# Nanobody design against a BlaI/MecI/CopY family regulator

The target was a BlaI/MecI/CopY family transcriptional regulator from Gammaproteobacteria.

Target sequence: MQLTNPELEILKLLWKEQPLTAKEIHTQLSGTVNWSYSSTRKTLERMGEKKLVSISLQENKNIYATKVSKVATLAKFAQDFAKRVLEIDGPIPAAMFTGSQILEKEEVEELEQLLNNAKRKKQSQ

Starting nanobody, numbered sequentially along the chain: QVQLQESGGGLVQAGGSLRLSCAVSGISVSRADLYWYRQAPGKQRELVAIIRRYGGTGYADSAKGRFTISRDNTKNTVYLQMDNLKPEDTAVYYCNALLGITDYWGQGTQVTVSS

Here is the predicted structure of the unmutated complex.
């Protein structure tokens, strides 16, 4: 699965607070990115097509919730980066993530387990 | 395999309460993001409530203040407490679990609220 930067920013907002309308998502992003509202809506539409979010109609406006789990998605992202960019073939320690502003302590522990268990599973097969 | 079985629906008078249950087997509810959806006749399925794996709940505007999602990891069960029910809440309610990128759905339970 490949995520664009806009898609990841939206997922990070929704993992923190969901469900949200497109307007609520756009408002929260406008302080950190320079996006038009139409860009936000187009990105959400594409994310629905990619099954990254669910879209529900409520009182004439769409509300959005994630359909990919936070830790599994971030683990895949971290694993791909470590393998392809840093060429790391060993375990990735949880200490890499301890300064995160988006991961709780339990999520960091699960992330490390997912990253290390995937390596062990490949080697032991 | 993975099964989600809703229960607790039925007929209730407006202003009343119901507690829906979703018994889950084949996966642990502690490892999943959990949702309740509903679908009224002639309408699209709509999100009602979310409880994320590590806590954090969210509600559609129609449910805020009246409905509460919770889970019991020991019983591997997800709940939706519905208070102050209104005829507009009449629908089939579906339990939904997300593990990784895989969705699992229950069969639904009918809730009918009479005026």
């Amino acid at each position: 699965m490949q995520l664009t930067n806009p898609e990841l920013e939206i997922l990070k907002l929704l993992w923190k607070e969901q469900p949200l309308t497109a307007k609520e998502i756009h408002t929260q992003l406008s302080g950190t990115v320079n996006w038009s509202y139409s860009s936000t809506r187009k990105t959400l539409e594409r994310m629905g097509e990619k099954k990254l979010v669910s879209i529900s109609l409520q009182e004439n406006k769409n509300i959005y919730a994630t359909k990919v789990s936070k830790v599994a998605t971030l683990a895949k992202f971290a694993q791909d980066f470590a393998k392809r960019v840093l060429e790391i073939d060993g375990p990735i320690p949880a200490a890499m993530f301890t300064g995160s502003q988006i991961l709780e302590k339990e999520e960091v522990e699960e992330l490390e387990q997912l990253l290390n268990n995937a390596k062990r599973k490949k080697q032991s097969q | 395999q993975v099964q989600l079985q809703e229960s607790g629906g039925g007929l209730v008078q407006a202003g009343g309460s119901l507690r829906l249950s979703c018994a889950v087997s084949g996966i642990s509810v502690s490892r999943a993001d959990l949702y309740w959806y509903r679908q009224a006749p002639g309408k699209q399925r709509e999100l009602v409530a979310i409880i994320r794996r590590y806590g954090g709940t969210g509600y559609a505007d129609s449910a805020k203040g009246r409905f509460t999602i919770s889970r019991d990891n020991t019983k591997n069960t997800v709940y939706l407490q519905m208070d102050n029910l209104k005829p507009e809440d009449t629908a089939v309610y579906y339990c939904n679990a997300l593990l990784g990128i895989t969705d699992y759905w229950g069969q639904g339970t009918q809730v009918t609220v009479s005026s």

All structures here were computed, and calculation rather than experiment decided whether a change helped binding, hurt it or left it alone.

## R53S in CDR2

The first variant put serine in place of the nanobody's Arg53, which lay against the target's Glu110 and formed a salt bridge with it. The calculation favored the change, and this variant became the reference.

Ser53 made no lasting contact with the target, so the contacts did not explain the gain. Possibly the salt bridge was worth less than the cost of immobilizing and partly desolvating a long, charged side chain.

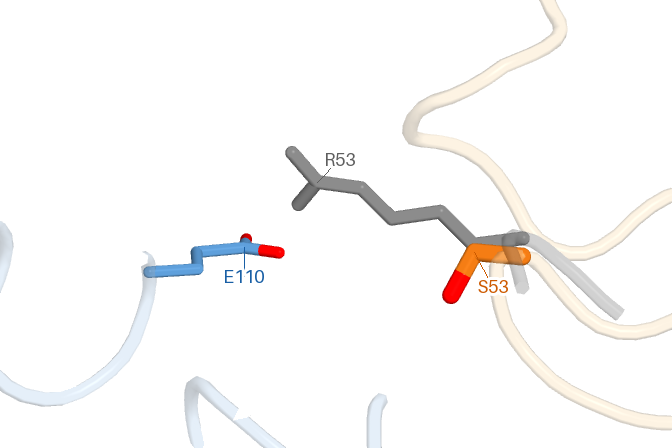
R53S is shown with the target's Glu110, with the old side chain in gray, the new one in orange and target residues in blue. Only one of the repeated predictions is pictured each time, with dashes for its possible hydrogen bonds; the text counts only contacts that most of the models share.

## D33Y in CDR1

Asp33 of the nanobody only grazed the target's Ser69. With tyrosine there, predicted binding was essentially unchanged, and the reference stayed.

The ring rested against the target's Trp15 and Ser69. Meanwhile, the nanobody's Arg52 lost its packing against Trp15, and its Glu46 lost a hydrogen bond to the target's Gln58. The gains and losses may have canceled.

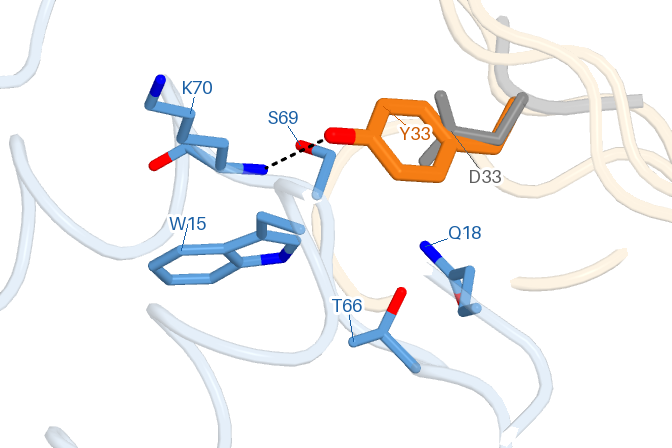
D33Y is shown with the target's Trp15, Gln18, Thr66, Ser69 and Lys70.

## L98H in CDR3

The nanobody's Leu98, which nestled against the target's Lys67 and Val68, was changed to histidine. This variant scored far below the reference and was dropped.

The model could not place it reliably on the target. A flat, polar imidazole was probably a poor substitute for leucine against valine and the hydrocarbon stem of lysine.

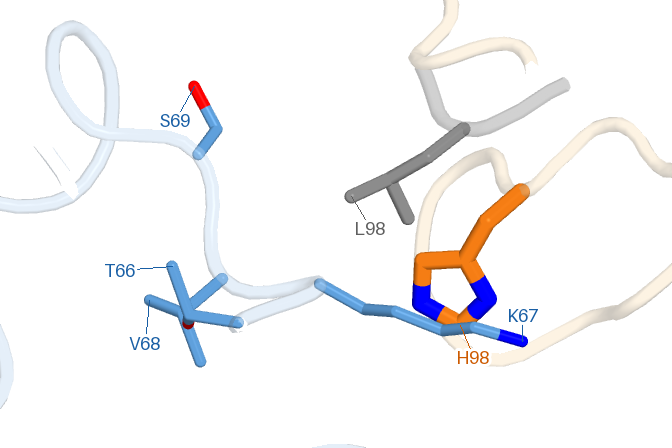
L98H is shown with the target's Thr66, Lys67, Val68 and Ser69.

## D103N in CDR3

Asp103 of the nanobody formed a salt bridge with the target's Lys67, and asparagine offered nearly the same shape without the charge. The predicted effect was negative, so aspartate was retained.

Asn103 still hydrogen-bonded to Lys67. That suggested the charge itself contributed, beyond simply providing an acceptor for the lysine.

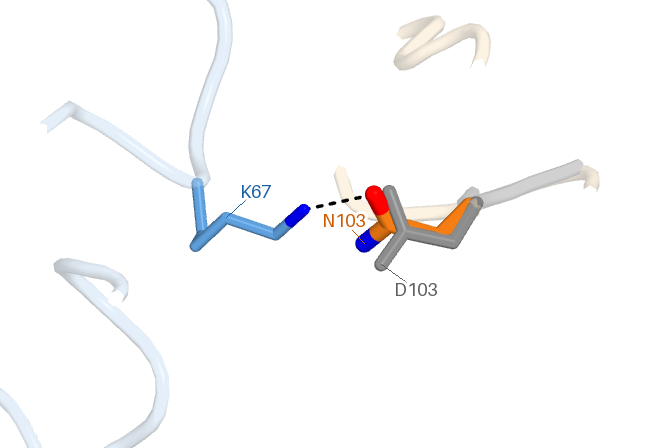
D103N is shown with the target's Lys67.

## G58L in CDR2

Leucine replaced the nanobody's Gly58, which brushed the target's Gln18 and Pro19. By the model, this variant was much less likely to bind, and it was set aside.

No dependable binding orientation emerged. Leucine may have crowded the target's loop, or the nanobody may have needed glycine's backbone freedom here.

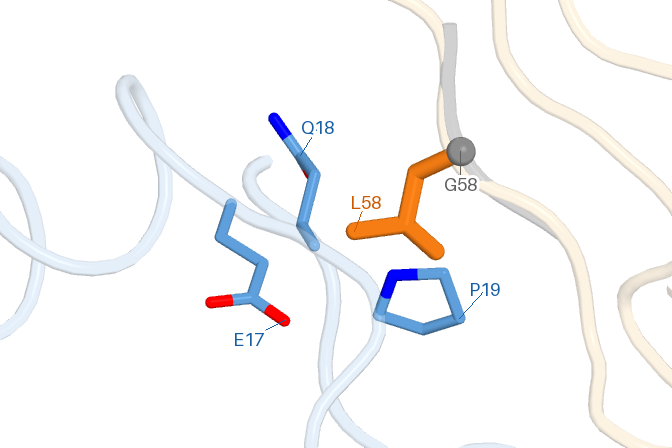
G58L, laid onto the earlier design's pose, is shown with the target's Glu17, Gln18 and Pro19.

## R52Q in CDR2

The nanobody's Arg52 hydrogen-bonded to the backbone of the target's Trp15 and leaned on Trp15 and Lys16. Changing it to glutamine was predicted to improve binding, and the new reference carried both R53S and R52Q.

Gln52 kept both interactions with Trp15, gave up the Lys16 contact and added a hydrogen bond to the target's Gln18. The shorter, neutral amide apparently did arginine's useful work without bringing a positive charge next to a lysine.

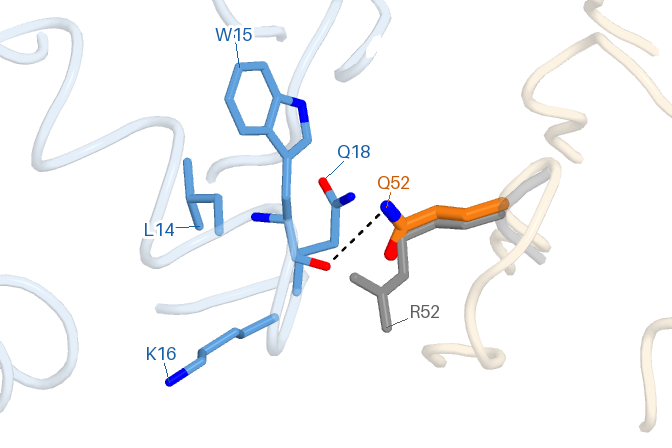
R52Q is shown with the target's Leu14, Trp15, Lys16 and Gln18.

## D33K in CDR1

In this reference, the nanobody's Asp33 had only glancing contact with the target's Val68 and Ser69. Reversing its charge with lysine had a strongly negative predicted effect, and the change was discarded.

Lys33 did form hydrogen bonds, to the target's Gln18 and Thr66, including the Thr66 backbone. However, the nanobody's Gln52 no longer packed against Trp15, and its Gly100 lost a backbone-to-backbone hydrogen bond with the target's Ser69. The new bonds seemed to come at the expense of the surrounding fit, and a positive charge near the target's Lys67 and Lys70 may also have been unwelcome.

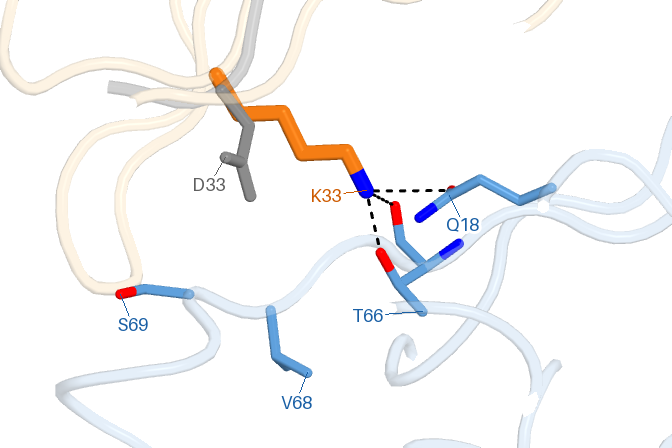
D33K is shown with the target's Gln18, Thr66, Val68 and Ser69.

## I50R in CDR2

Ile50 of the nanobody sat against the target's Gln18 and was changed to arginine. The calculation heavily disfavored this variant, so isoleucine stayed.

The resulting complex was too uncertain to interpret. A long, charged side chain may have found neither room nor a compensating partner where a compact hydrophobic one had fitted.

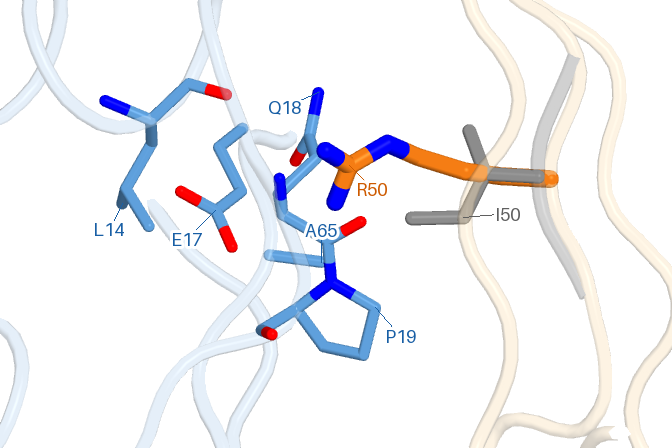
I50R, laid onto the earlier design's pose, is shown with the target's Leu14, Glu17, Gln18, Pro19 and Ala65.

## Y35W in CDR1

The nanobody's Tyr35 hydrogen-bonded to the backbone of the target's Thr66 and lay along Lys67. Tryptophan at this position was predicted to impair binding severely and was not kept.

Trp35 preserved the Lys67 contact but not the bond to Thr66. The nanobody also lost the hydrogen bonds from its Gln52 and Gly100 to the backbones of the target's Trp15 and Ser69. Losses in both CDR2 and CDR3 suggested that the larger ring disturbed how the whole nanobody was seated.

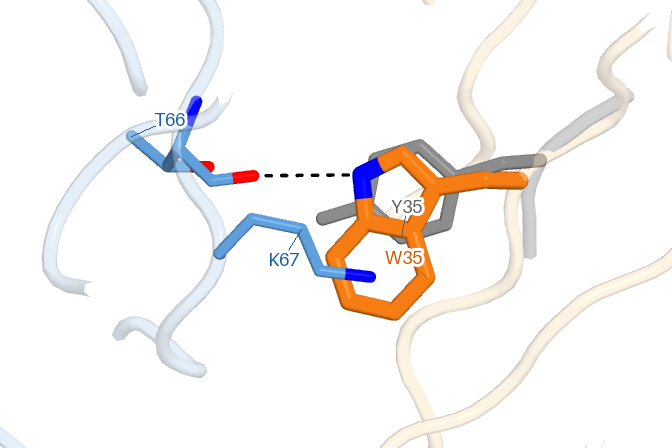
Y35W is shown with the target's Thr66 and Lys67.

## N96M in CDR3

Methionine replaced the nanobody's Asn96, a hydrogen-bond partner of the target's Lys67. The variant scored below the reference, which remained in place.

Met96 found no steady partner, although the backbone of the nanobody's Gly100 gained a hydrogen bond to the target's Ser69. A longer, nonpolar side chain probably suited the surroundings of the lysine's charged tip less well than a small amide did.

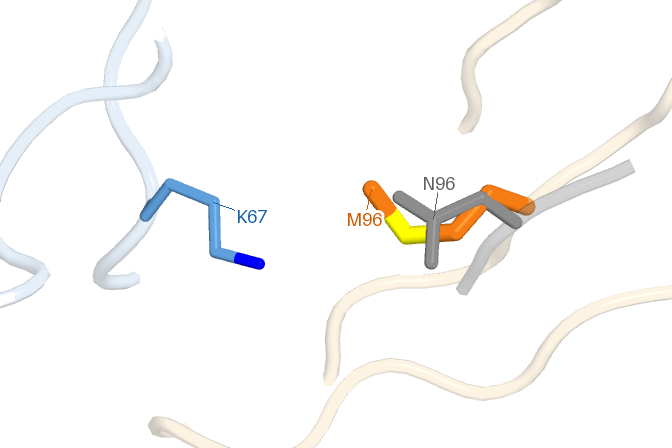
N96M is shown with the target's Lys67.

## Y35H in CDR1

Here the nanobody's Tyr35, with its bond to the target's Thr66 backbone and its packing along Lys67, became histidine. The calculation showed no clear preference, and tyrosine was kept.

His35 held no persistent target contact, and the nanobody's Asn96 lost its bond to Lys67, while its Ile50 gained contact with the target's Pro19. Since the Thr66 bond could go at little predicted cost, tryptophan's problem had more likely been bulk. Likewise, the lost Asn96 bond alone might not account for the N96M result.

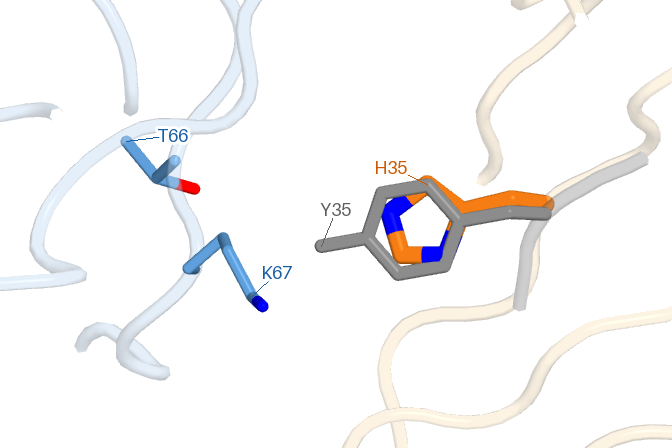
Y35H is shown with the target's Thr66 and Lys67.

## L98I in CDR3

The nanobody's Leu98, in contact with the target's Lys67 and Val68, was exchanged for its isomer isoleucine. This variant scored about level with the reference and did not replace it.

Ile98 stayed against Lys67 but not Val68, and the nanobody's Asn96 again lost its bond to Lys67. Taken with L98H, this suggested that aliphatic character mattered more here than exact branching.

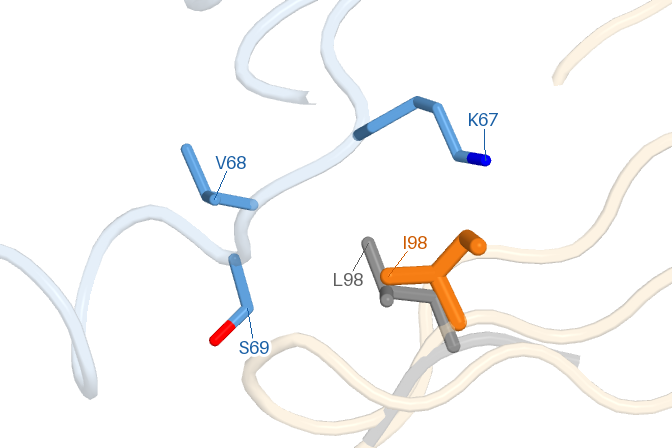
L98I is shown with the target's Lys67, Val68 and Ser69.

## Y54H in CDR2

Tyr54 of the nanobody rested on the target's Glu106 and Glu107 and hydrogen-bonded to Glu110. With histidine instead, the design was about as likely to bind, by the model, and the reference was unchanged.

His54 merely skimmed Glu107. As with R53S, giving up contacts to this acidic helix carried no evident penalty, so the patch probably contributed little.

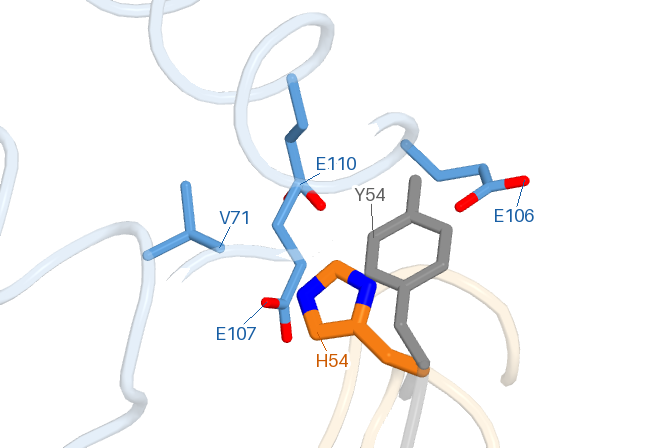
Y54H is shown with the target's Val71, Glu106, Glu107 and Glu110.

## D33R in CDR1

The nanobody's Asp33, still only lightly touching the target's Val68 and Ser69, was changed to arginine. The variant fell far below the reference in the calculation and was rejected.

The model settled on no trustworthy arrangement of the complex. Lysine and arginine had now both fared badly, which pointed to a site that disfavored long, positively charged side chains.

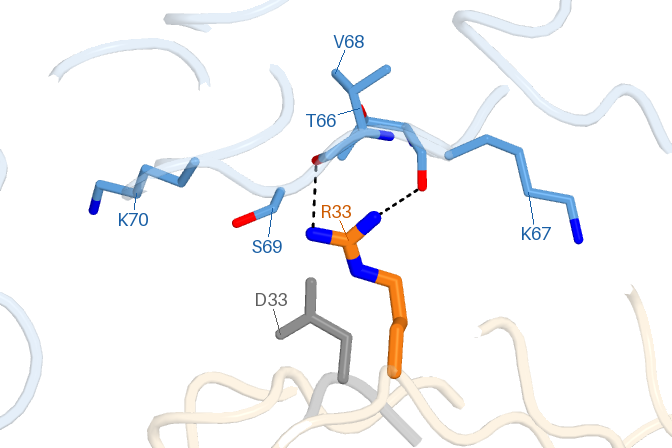
D33R is shown with the target's Thr66, Lys67, Val68, Ser69 and Lys70.

## D33Y with Gln52 in place

Tyrosine again replaced the nanobody's Asp33 at the edge of the target's Val68 and Ser69, this time in a design carrying R52Q. The predicted effect was positive, and the variant became the reference.

Tyr33 packed against the target's Trp15 and Ser69 as before, and now also hydrogen-bonded to the backbone of Lys70. The two backgrounds differed only at position 52. Arginine there had apparently competed with the tyrosine for Trp15, whereas the smaller glutamine could share it.

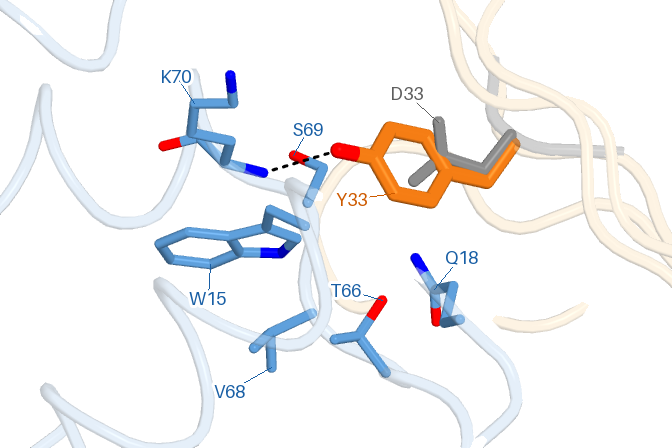
D33Y is shown with the target's Trp15, Gln18, Thr66, Val68, Ser69 and Lys70.

## Y33S in CDR1

Serine replaced the nanobody's Tyr33, which spanned the target's Trp15 and Ser69 and bonded to the Lys70 backbone. The calculation disfavored this change, so tyrosine remained.

Ser33 made no stable target contact, and the nanobody's Ile101 came away from the target's Val68. Its Gln52 regained a hydrogen bond to the target's Gln18, but that evidently did not compensate. A hydroxyl seemed insufficient without the ring's surface and reach.

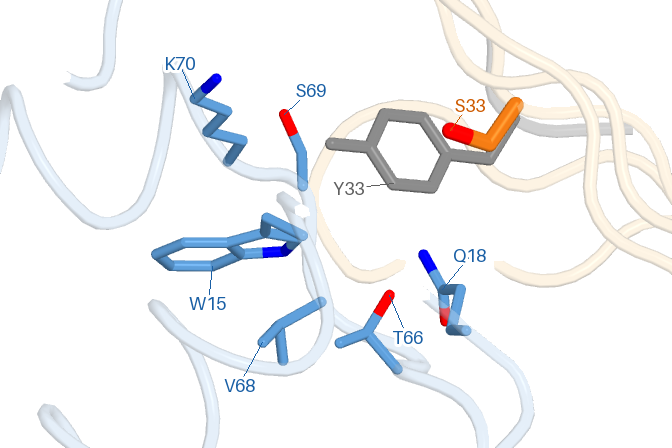
Y33S is shown with the target's Trp15, Gln18, Thr66, Val68, Ser69 and Lys70.

## The final design and what the target wants

The best design combined D33Y, R52Q and R53S. It scored far above the starting nanobody in predicted binding, and its modeled interface was moderately confident.

Final sequence: QVQLQESGGGLVQAGGSLRLSCAVSGISVSRAYLYWYRQAPGKQRELVAIIQSYGGTGYADSAKGRFTISRDNTKNTVYLQMDNLKPEDTAVYYCNALLGITDYWGQGTQVTVSS

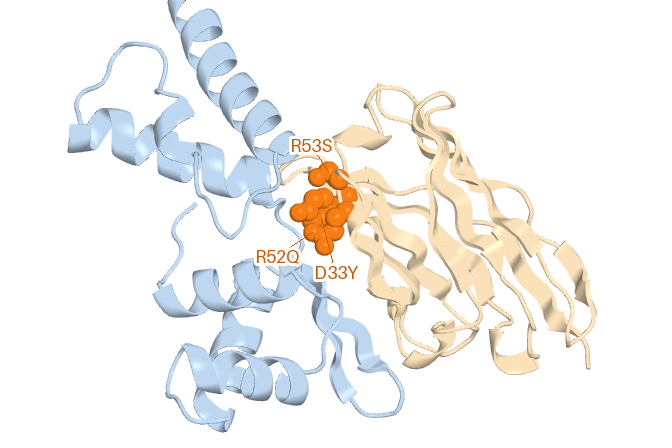
The whole final complex is shown with the target in pale blue, the nanobody in pale orange and the side chains that differ from the start as orange spheres.

The predictions favored a close fit to the target's Trp15 to Pro19 segment and its Thr66 to Lys70 stretch. Around Trp15, they preferred tyrosine at nanobody position 33 together with glutamine at 52. Near Gln18 and Pro19, they favored keeping the nanobody's Ile50 and Gly58, though each was compared with only one bulkier alternative.

Around the target's Lys67, the calculations favored a negative charge at nanobody position 103, a small amide at 96, leucine or isoleucine at 98, and a ring no larger than tyrosine at 35. The nanobody's Gly100 and Ile101 met the target's Ser69 and Val68, while framework residues Tyr37, Glu46, Leu47 and Asp61 bonded to the target's Ser54 to Gln58 strand. These supporting positions were not varied, so their weight was unknown.

The acidic helix from Glu106 to Glu110 appeared to ask for little, with serine preferred over arginine at nanobody position 53 and histidine matching tyrosine at 54. The changes the predictions argued against most strongly were lysine or arginine at 33, tryptophan at 35, arginine at 50, leucine at 58 and histidine at 98.